Designing a minibinder against L-2-amino-thiazoline-4-carboxylic acid hydrolase

The target is L-2-amino-thiazoline-4-carboxylic acid hydrolase from Actinomycetota, or possibly one domain of it. The site is a largely helical surface where hydrophobic side chains lie among charged ones, and the binder has 73 residues. All structures and binding effects described here are computed predictions, not measurements.

Target sequence: MDEIAALEQSRAETRSAFENRALMYAYIYDELEAELGAERATAIMKRAVFRRGLEIGEKYRSAADAGDLAEVGRMFVEGSPVGGALFEPGIESFEQGSGSIVLRMTGCPLKDAWRAAGYSAEQIDHLCDIAAAVDHGTFEGAGLDLRFLDRQACVGSDACLLELRLRER

Starting binder sequence: GDDDDEVLDLSPDEFLRFLLNNFSFFFEDDFEFFKEVFNIMFDGDGLDDDETKRKYRIFLKIMKKFKKHKLKK

Modelled complex:
């Protein structure tokens, strides 16, 4: 297998893994919702997704502890799978010394998989809200405050915008 | 089916192992997430047999949906 073919196979395998995760989230949520109701199903799913985020967040802890939001932003962009081709990450805004940074994503392989599987915009919005617990786990686990300014699955939205703030004290 | 009834008598640890052994290809990199959902569902003292079997049926439905999807691929 030449190097170009190996890279393309690796990229295809990565996209397929996100498709599998998307369908796993949807099938688990649908069955939990049917048996337990939406509120409890959502809480269970968010708790499990949050824990995945705590693991991811370990790599950010050192930069966050140092108050280095520029480094947090660099890690977010450079650490994105497939060189950023799947999530299309970026920095929406950053001013040195402000104590905050806004991260951006304009792609989402989970959203794409749910759309291809025929889920409605409302269902995808809710699944995206569940999946967003990973970002809460990542950045809150690293010791930052996270607020979503926008989510790309919301009606009329073009991007996920994540505002990260250094905690006072 | 009759096989579904037999697995309903397993302990939660045995049932989770059954799911892993028979459906592992679904989990790939997401086994720890699935295990966390499973543990949350059974995190409690004094679950009676009927409630435990009800929860097992939820997971069997999830696995059957996955199996149907994967076999189409």
């Amino acid at each position: 297998m030449d190097e170009i073919a190996a890279l393309e196979q690796s990229r295809a395998e990565t996209r397929s893994a996100f498709e599998n995760r998307a369908l796993m989230y949807a099938y688990i949520y649908d069955e939990l919702e049917a048996e337990l109701g939406a509120e409890r199903a959502t809480a269970i799913m968010k708790r499990a997704v949050f824990r995945r985020g705590l693991e991811i967040g370990e790599k950010y802890r050192s930069a966050a502890d140092a108050g280095d939001l520029a480094e947090v932003g660099r890690m977010f962009v450079e650490g994105s799978p497939v060189g950023g081709a799947l999530f299309e990450p970026g920095i929406e805004s950053f001013e040195q010394g402000s104590g905050s940074i806004v991260l951006r994503m304009t792609g989402c392989p989970l959203k794409d998989a749910w759309r291809a599987a025929g889920y409605s915009a409302e269902q995808i919005d809710h699944l995206c809200d569940i999946a967003a617990a990973v970002d809460h786990g990542t950045f809150e686990g690293a010791g930052l405050d996270l607020r979503f300014l926008d989510r790309q699955a919301c009606v009329g939205s073009d991007a996920c915008l994540l505002e990260l703030r250094l905690r006072e004290r | 089916g009759d096989d579904d009834d037999e697995v309903l008598d397993l302990s939660p640890d045995e049932f989770l192992r059954f799911l892993l052994n028979n459906f592992s290809f679904f989990f790939e990199d997401d086994f720890e997430f699935f295990k966390e959902v499973f543990n949350i569902m059974f995190d409690g003292d004094g679950l009676d047999d009927d409630e435990t079997k009800r929860k097992y049926r939820i997971f069997l439905k999830i696995m059957k949906k996955f199996k149907k999807h994967k076999l189409k691929k």

At the outset, the binder's third helix lies against target residues including Ala48 and Arg51, while its fourth runs past the target's Leu23, Tyr27, Glu31 and Glu35. Each design changes the best design so far.

Design 1. Together, F26V, K65R and H69Y are predicted to strengthen binding. In the fourth helix, Arg65 keeps the lysine's contacts with the target's Tyr27 and Glu31, adding a salt bridge to target Asp30 and a hydrogen bond to target Tyr119. Its broad guanidinium group plausibly suits these clustered partners. Tyr69 gives up the histidine's contact with Tyr27 but hydrogen-bonds to target Glu19. In the second helix, Val26 retains a backbone hydrogen bond to target Asn20. The credit cannot be divided, and all three changes are carried forward.

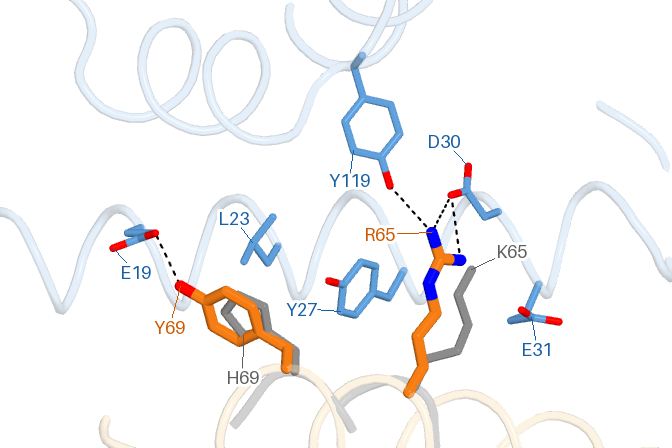
K65R and H69Y, with old side chains in gray, new ones in orange, and target residues including Glu19, Asp30, Glu31 and Tyr119 in blue. In every panel, a dashed line is a polar contact in that particular model; the text counts only contacts that most of the models share.

Design 2. The combination of D30N, M41L and K70N is predicted to diminish binding. The binder's Asp30, in a loop, forms salt bridges with the target's Arg21 and Arg52, which uncharged asparagine replaces with a hydrogen bond to Arg21. Leu41 touches target Leu32 but no longer Leu36, and Asn70 loses the lysine's hydrogen bond to target Asn20. The lost polar interactions may explain the decline, although no change is isolated. None is kept.

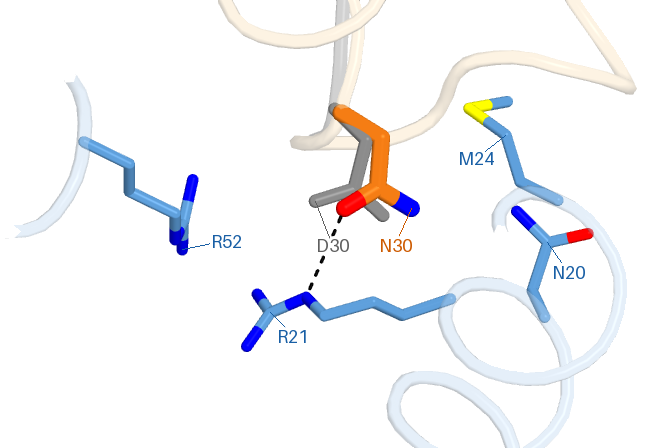
D30N beside the target's Arg21, Met24 and Arg52.

Design 3. F27L, E28G and D43G are jointly predicted to be deleterious. The binder's Phe27 and Asp43 only graze the target, but its Glu28 rests against target Asn20. That contact disappears with glycine, as does the backbone hydrogen bond from binder Val26. Two new glycines may make the loops too flexible, and the set is discarded.

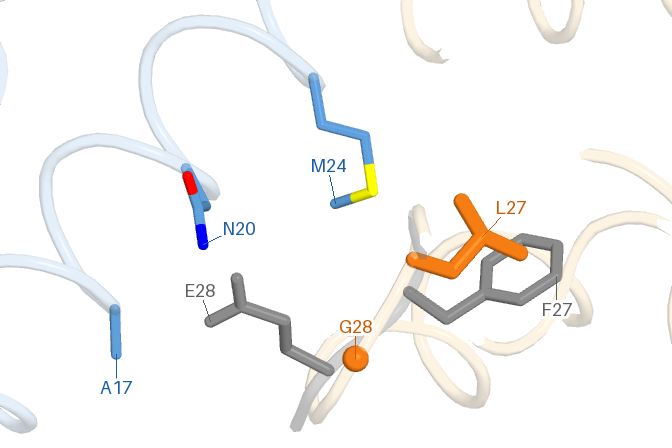
F27L and E28G near the target's Ala17, Asn20 and Met24.

Design 4. E32P is predicted to be neutral. Neither side chain makes a lasting target contact from this position near the start of the third helix, where proline is often tolerated. The binder's Asp30 and Phe33 lose contact with target Arg52 without evident cost. Glu32 stays.

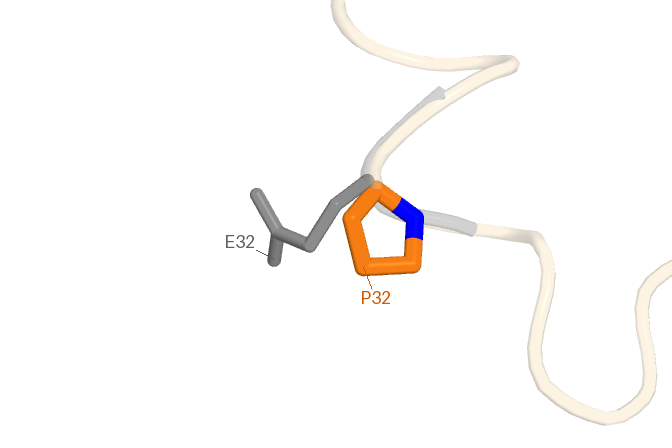
E32P, with no target residue close enough to draw.

Design 5. R54T, in the fourth helix, is predicted to be harmless. Threonine loses the arginine's salt bridge to target Glu35, suggesting that this pair contributes little, as is common for charges exposed to water. With nothing gained, Arg54 is retained.

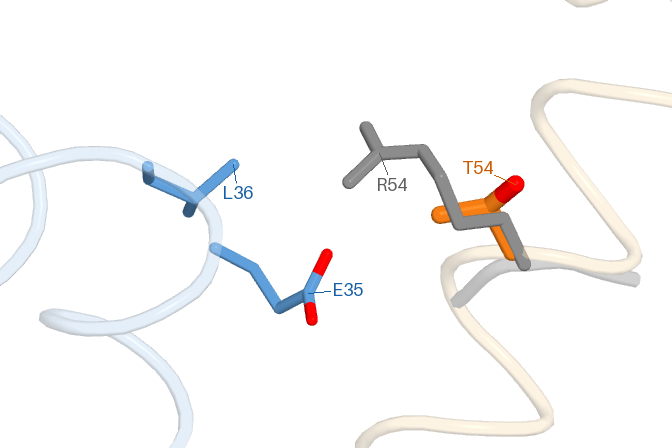
R54T near the target's Glu35 and Leu36.

Design 6. Combining E28G, R54I and I62T is predicted to weaken binding greatly. Gly28 again loses target Asn20, and Ile54 touches target Glu35 without pairing with its charge. Thr62 keeps the target's Tyr27 and Ile28 but loses Glu31. The whole binder shifts, separating its Val26 from Asn20 and its Asp30 from target Arg21. Several small losses may compound here, and the changes are dropped.

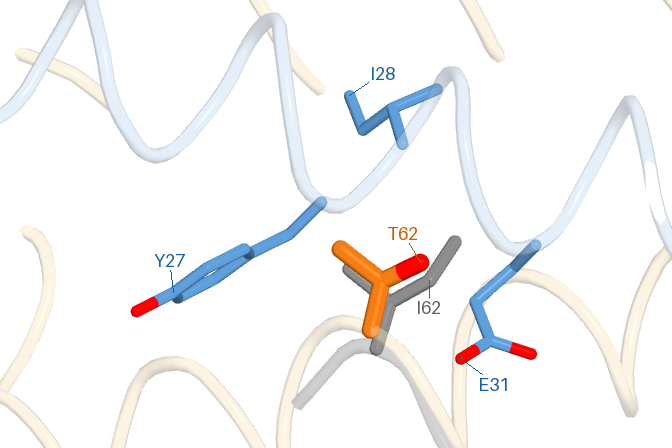
I62T, one of this design's changes, beside the target's Tyr27, Ile28 and Glu31.

Design 7. On its own, I62T is predicted to be harmful. The smaller, more polar threonine again loses target Glu31. The neighboring binder Arg65 also loses its salt bridge to Glu31, and the binder's Val26 and Glu28 let go of target Asn20. The cost may therefore come from how this particular binder resettles more than from the threonine itself. Ile62 remains.

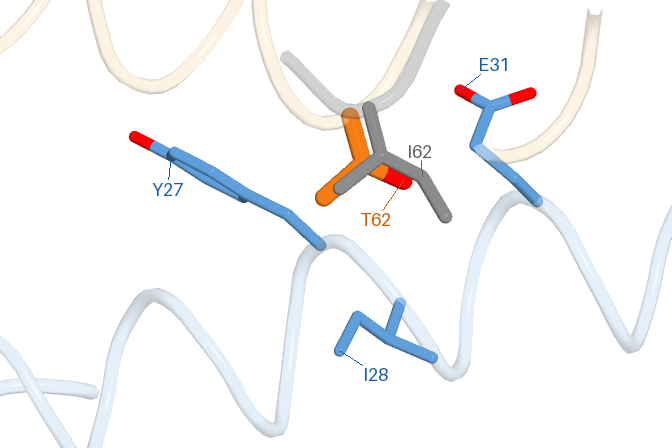
I62T against the target's Tyr27, Ile28 and Glu31.

Design 8. F66M is predicted to boost binding. Methionine preserves the fourth helix's packing against the target's Leu23, Met24 and Tyr27, while giving up the phenylalanine's contact with Asn20. Binder Lys61 gains a salt bridge to target Glu31, although the binder's Asp30 and Phe33 lose contact with Met24. A flexible hydrophobic chain may fit this patch more comfortably than a rigid ring. This becomes the best design so far.

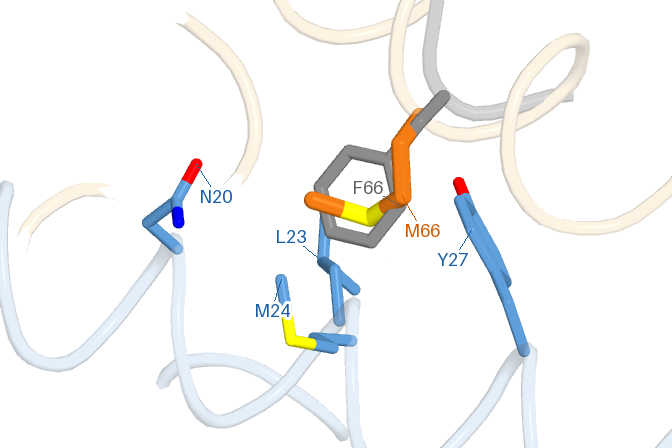
F66M among the target's Asn20, Leu23, Met24 and Tyr27.

Design 9. With Met66 in place, E32P is predicted to leave binding essentially unchanged. The position still has no stable partner on the target, which probably accounts for its tolerance. Proline is not adopted.

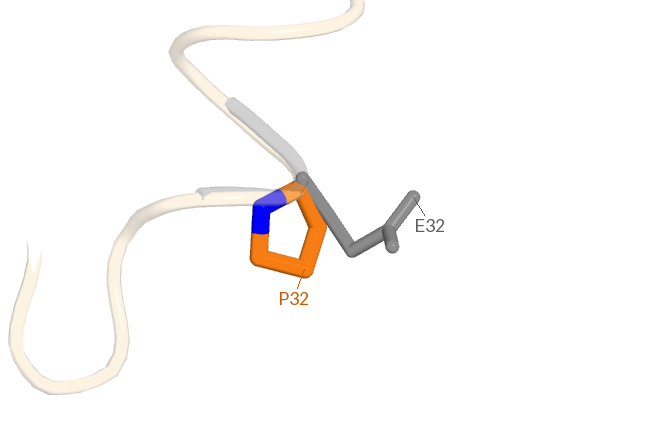
E32P in the Met66 binder, with no target residue near enough to show.

Design 10. The predicted effect of M41L is neutral. Methionine reaches from the third helix to the target's Leu32 and Leu36, whereas the shorter leucine reaches only Leu32. A salt bridge between binder Asp43 and target Arg47 also goes. Either hydrophobic side chain seems adequate, which hints that D30N or K70N caused the loss in design 2, though that binder still had Phe66. Met41 stays.

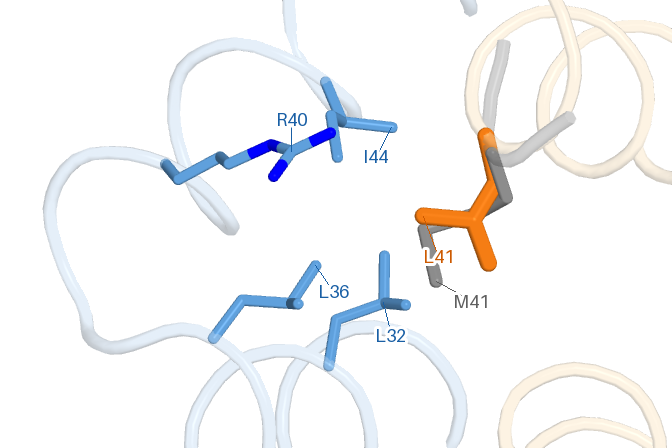
M41L near the target's Leu32, Leu36, Arg40 and Ile44.

Design 11. F33A, R54K and I58V together are predicted to be severely deleterious. From the third helix, Phe33 nestles among the target's Tyr25, Met45, Ala48, Val49 and Arg52, while alanine scarcely reaches Ala48. Lys54 and Val58 preserve their predecessors' contacts around target Glu35. Emptying a largely hydrophobic pocket is thus the likeliest cause, although F33A is not tested alone. All three changes are rejected.

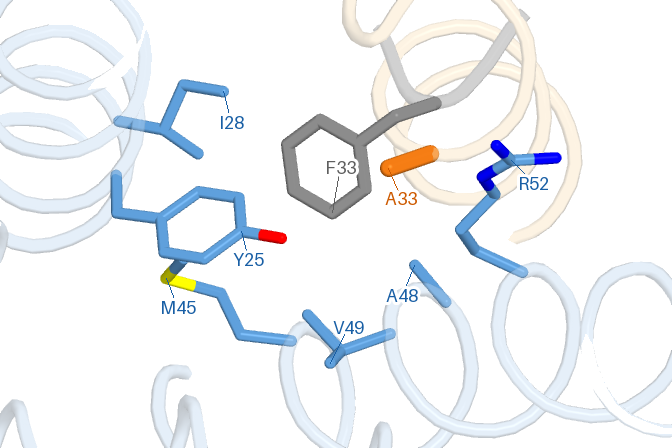
F33A amid the target's Tyr25, Met45, Ala48, Val49 and Arg52.

Design 12. In the Met66 binder, I62T is predicted to be harmless. Threonine touches the target's Tyr27 and Ile28 and again loses Glu31, but this time binder Arg65 keeps its salt bridge. New packing, including binder Phe34 on target Ile28, may also compensate. The contrast with design 7 shows that a change's predicted effect can depend on its neighbors. Ile62 is retained.

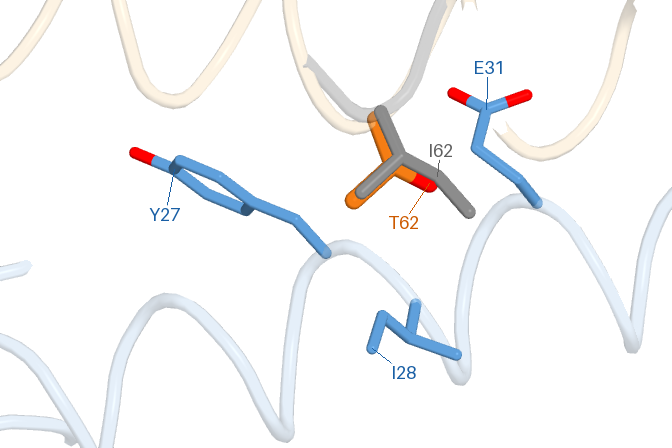
I62T in the Met66 binder, beside the target's Tyr27, Ile28 and Glu31.

Design 13. R17S is predicted to have a neutral effect. Neither arginine nor serine engages the target from this part of the second helix, so there is apparently little to gain or lose. The change is not carried forward.

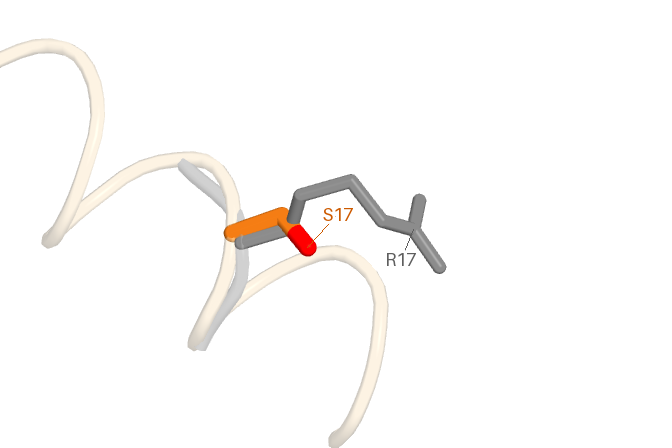
R17S, with no target residue close enough to appear.

Design 14. As a group, E36D, D48S and R54T are predicted to be harmless. In the third helix, Asp36 packs less against target Arg51 than glutamate does but keeps the salt bridge, suggesting that charge matters more than length. Binder position 48 lies in a loop out of contact, and Thr54 again gives up the dispensable pairing with target Glu35. The best design so far stands.

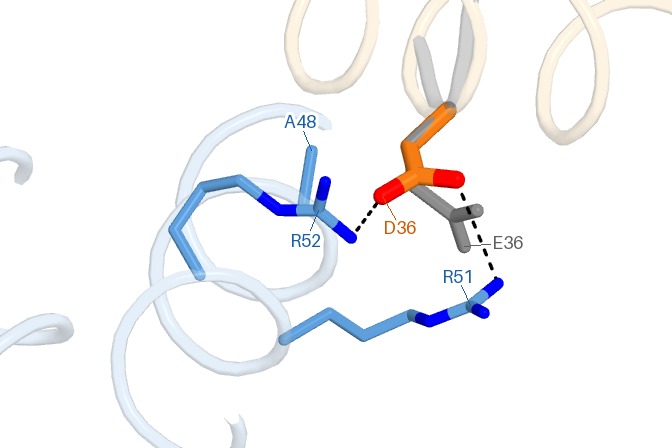
E36D beside the target's Ala48, Arg51 and Arg52.

Design 15. F27M, E36K and I58E are together predicted to diminish binding sharply. No reliable bound arrangement emerges, so new contacts cannot be described. The old ones suggest charge repulsion: Lys36 would face target Arg51, and Glu58 would sit against the target's Glu31 and Glu35. The binder's Phe27 has little contact to lose. The individual effects are unresolved, and none of the changes is kept.

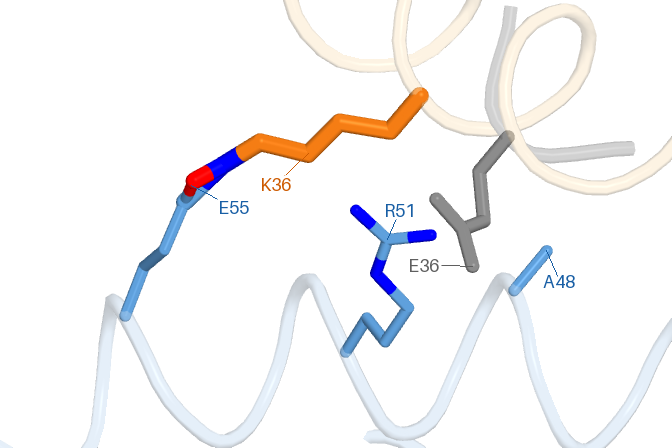
E36K with the target's Ala48, Arg51 and Glu55.

The best design overall is design 8, carrying F26V, K65R, F66M and H69Y. It is predicted to bind far more strongly than the starting binder, and its interface is modelled with confidence.

Final binder sequence: GDDDDEVLDLSPDEFLRFLLNNFSFVFEDDFEFFKEVFNIMFDGDGLDDDETKRKYRIFLKIMKRMKKYKLKK

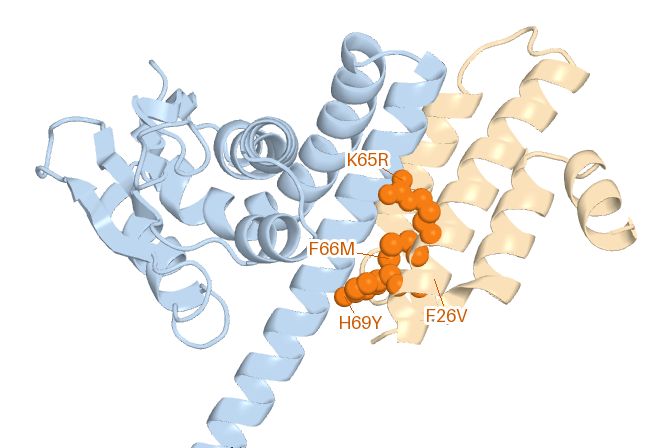
The final complex, with the target in pale blue, the binder in pale orange and side chains that differ from the start as orange spheres.

For this target, the predictions favor two hydrophobic anchors on the binder: a large side chain such as Phe33 in the pocket around the target's Tyr25, Met45 and Val49, and a flexible Met66 against its Leu23, Met24 and Tyr27. Around these, they favor complementary charges, with acidic binder residues at 30 and 36 facing the target's Arg21, Arg52 and Arg51, and Lys61 and Arg65 facing its acidic patch around Glu31. Binder Tyr69 belongs to a favorable set of changes, while Glu28 and Lys70 help hold target Asn20.

Binder positions 17, 32 and 54 tolerate the single changes tried, position 41 accepts leucine, and isoleucine is the safer choice at 62. Judging from designs with several changes, the predictions disfavor shrinking Phe33, neutralizing the binder's Asp30, placing glycine at 28, and setting like charges against the target from positions 36 and 58.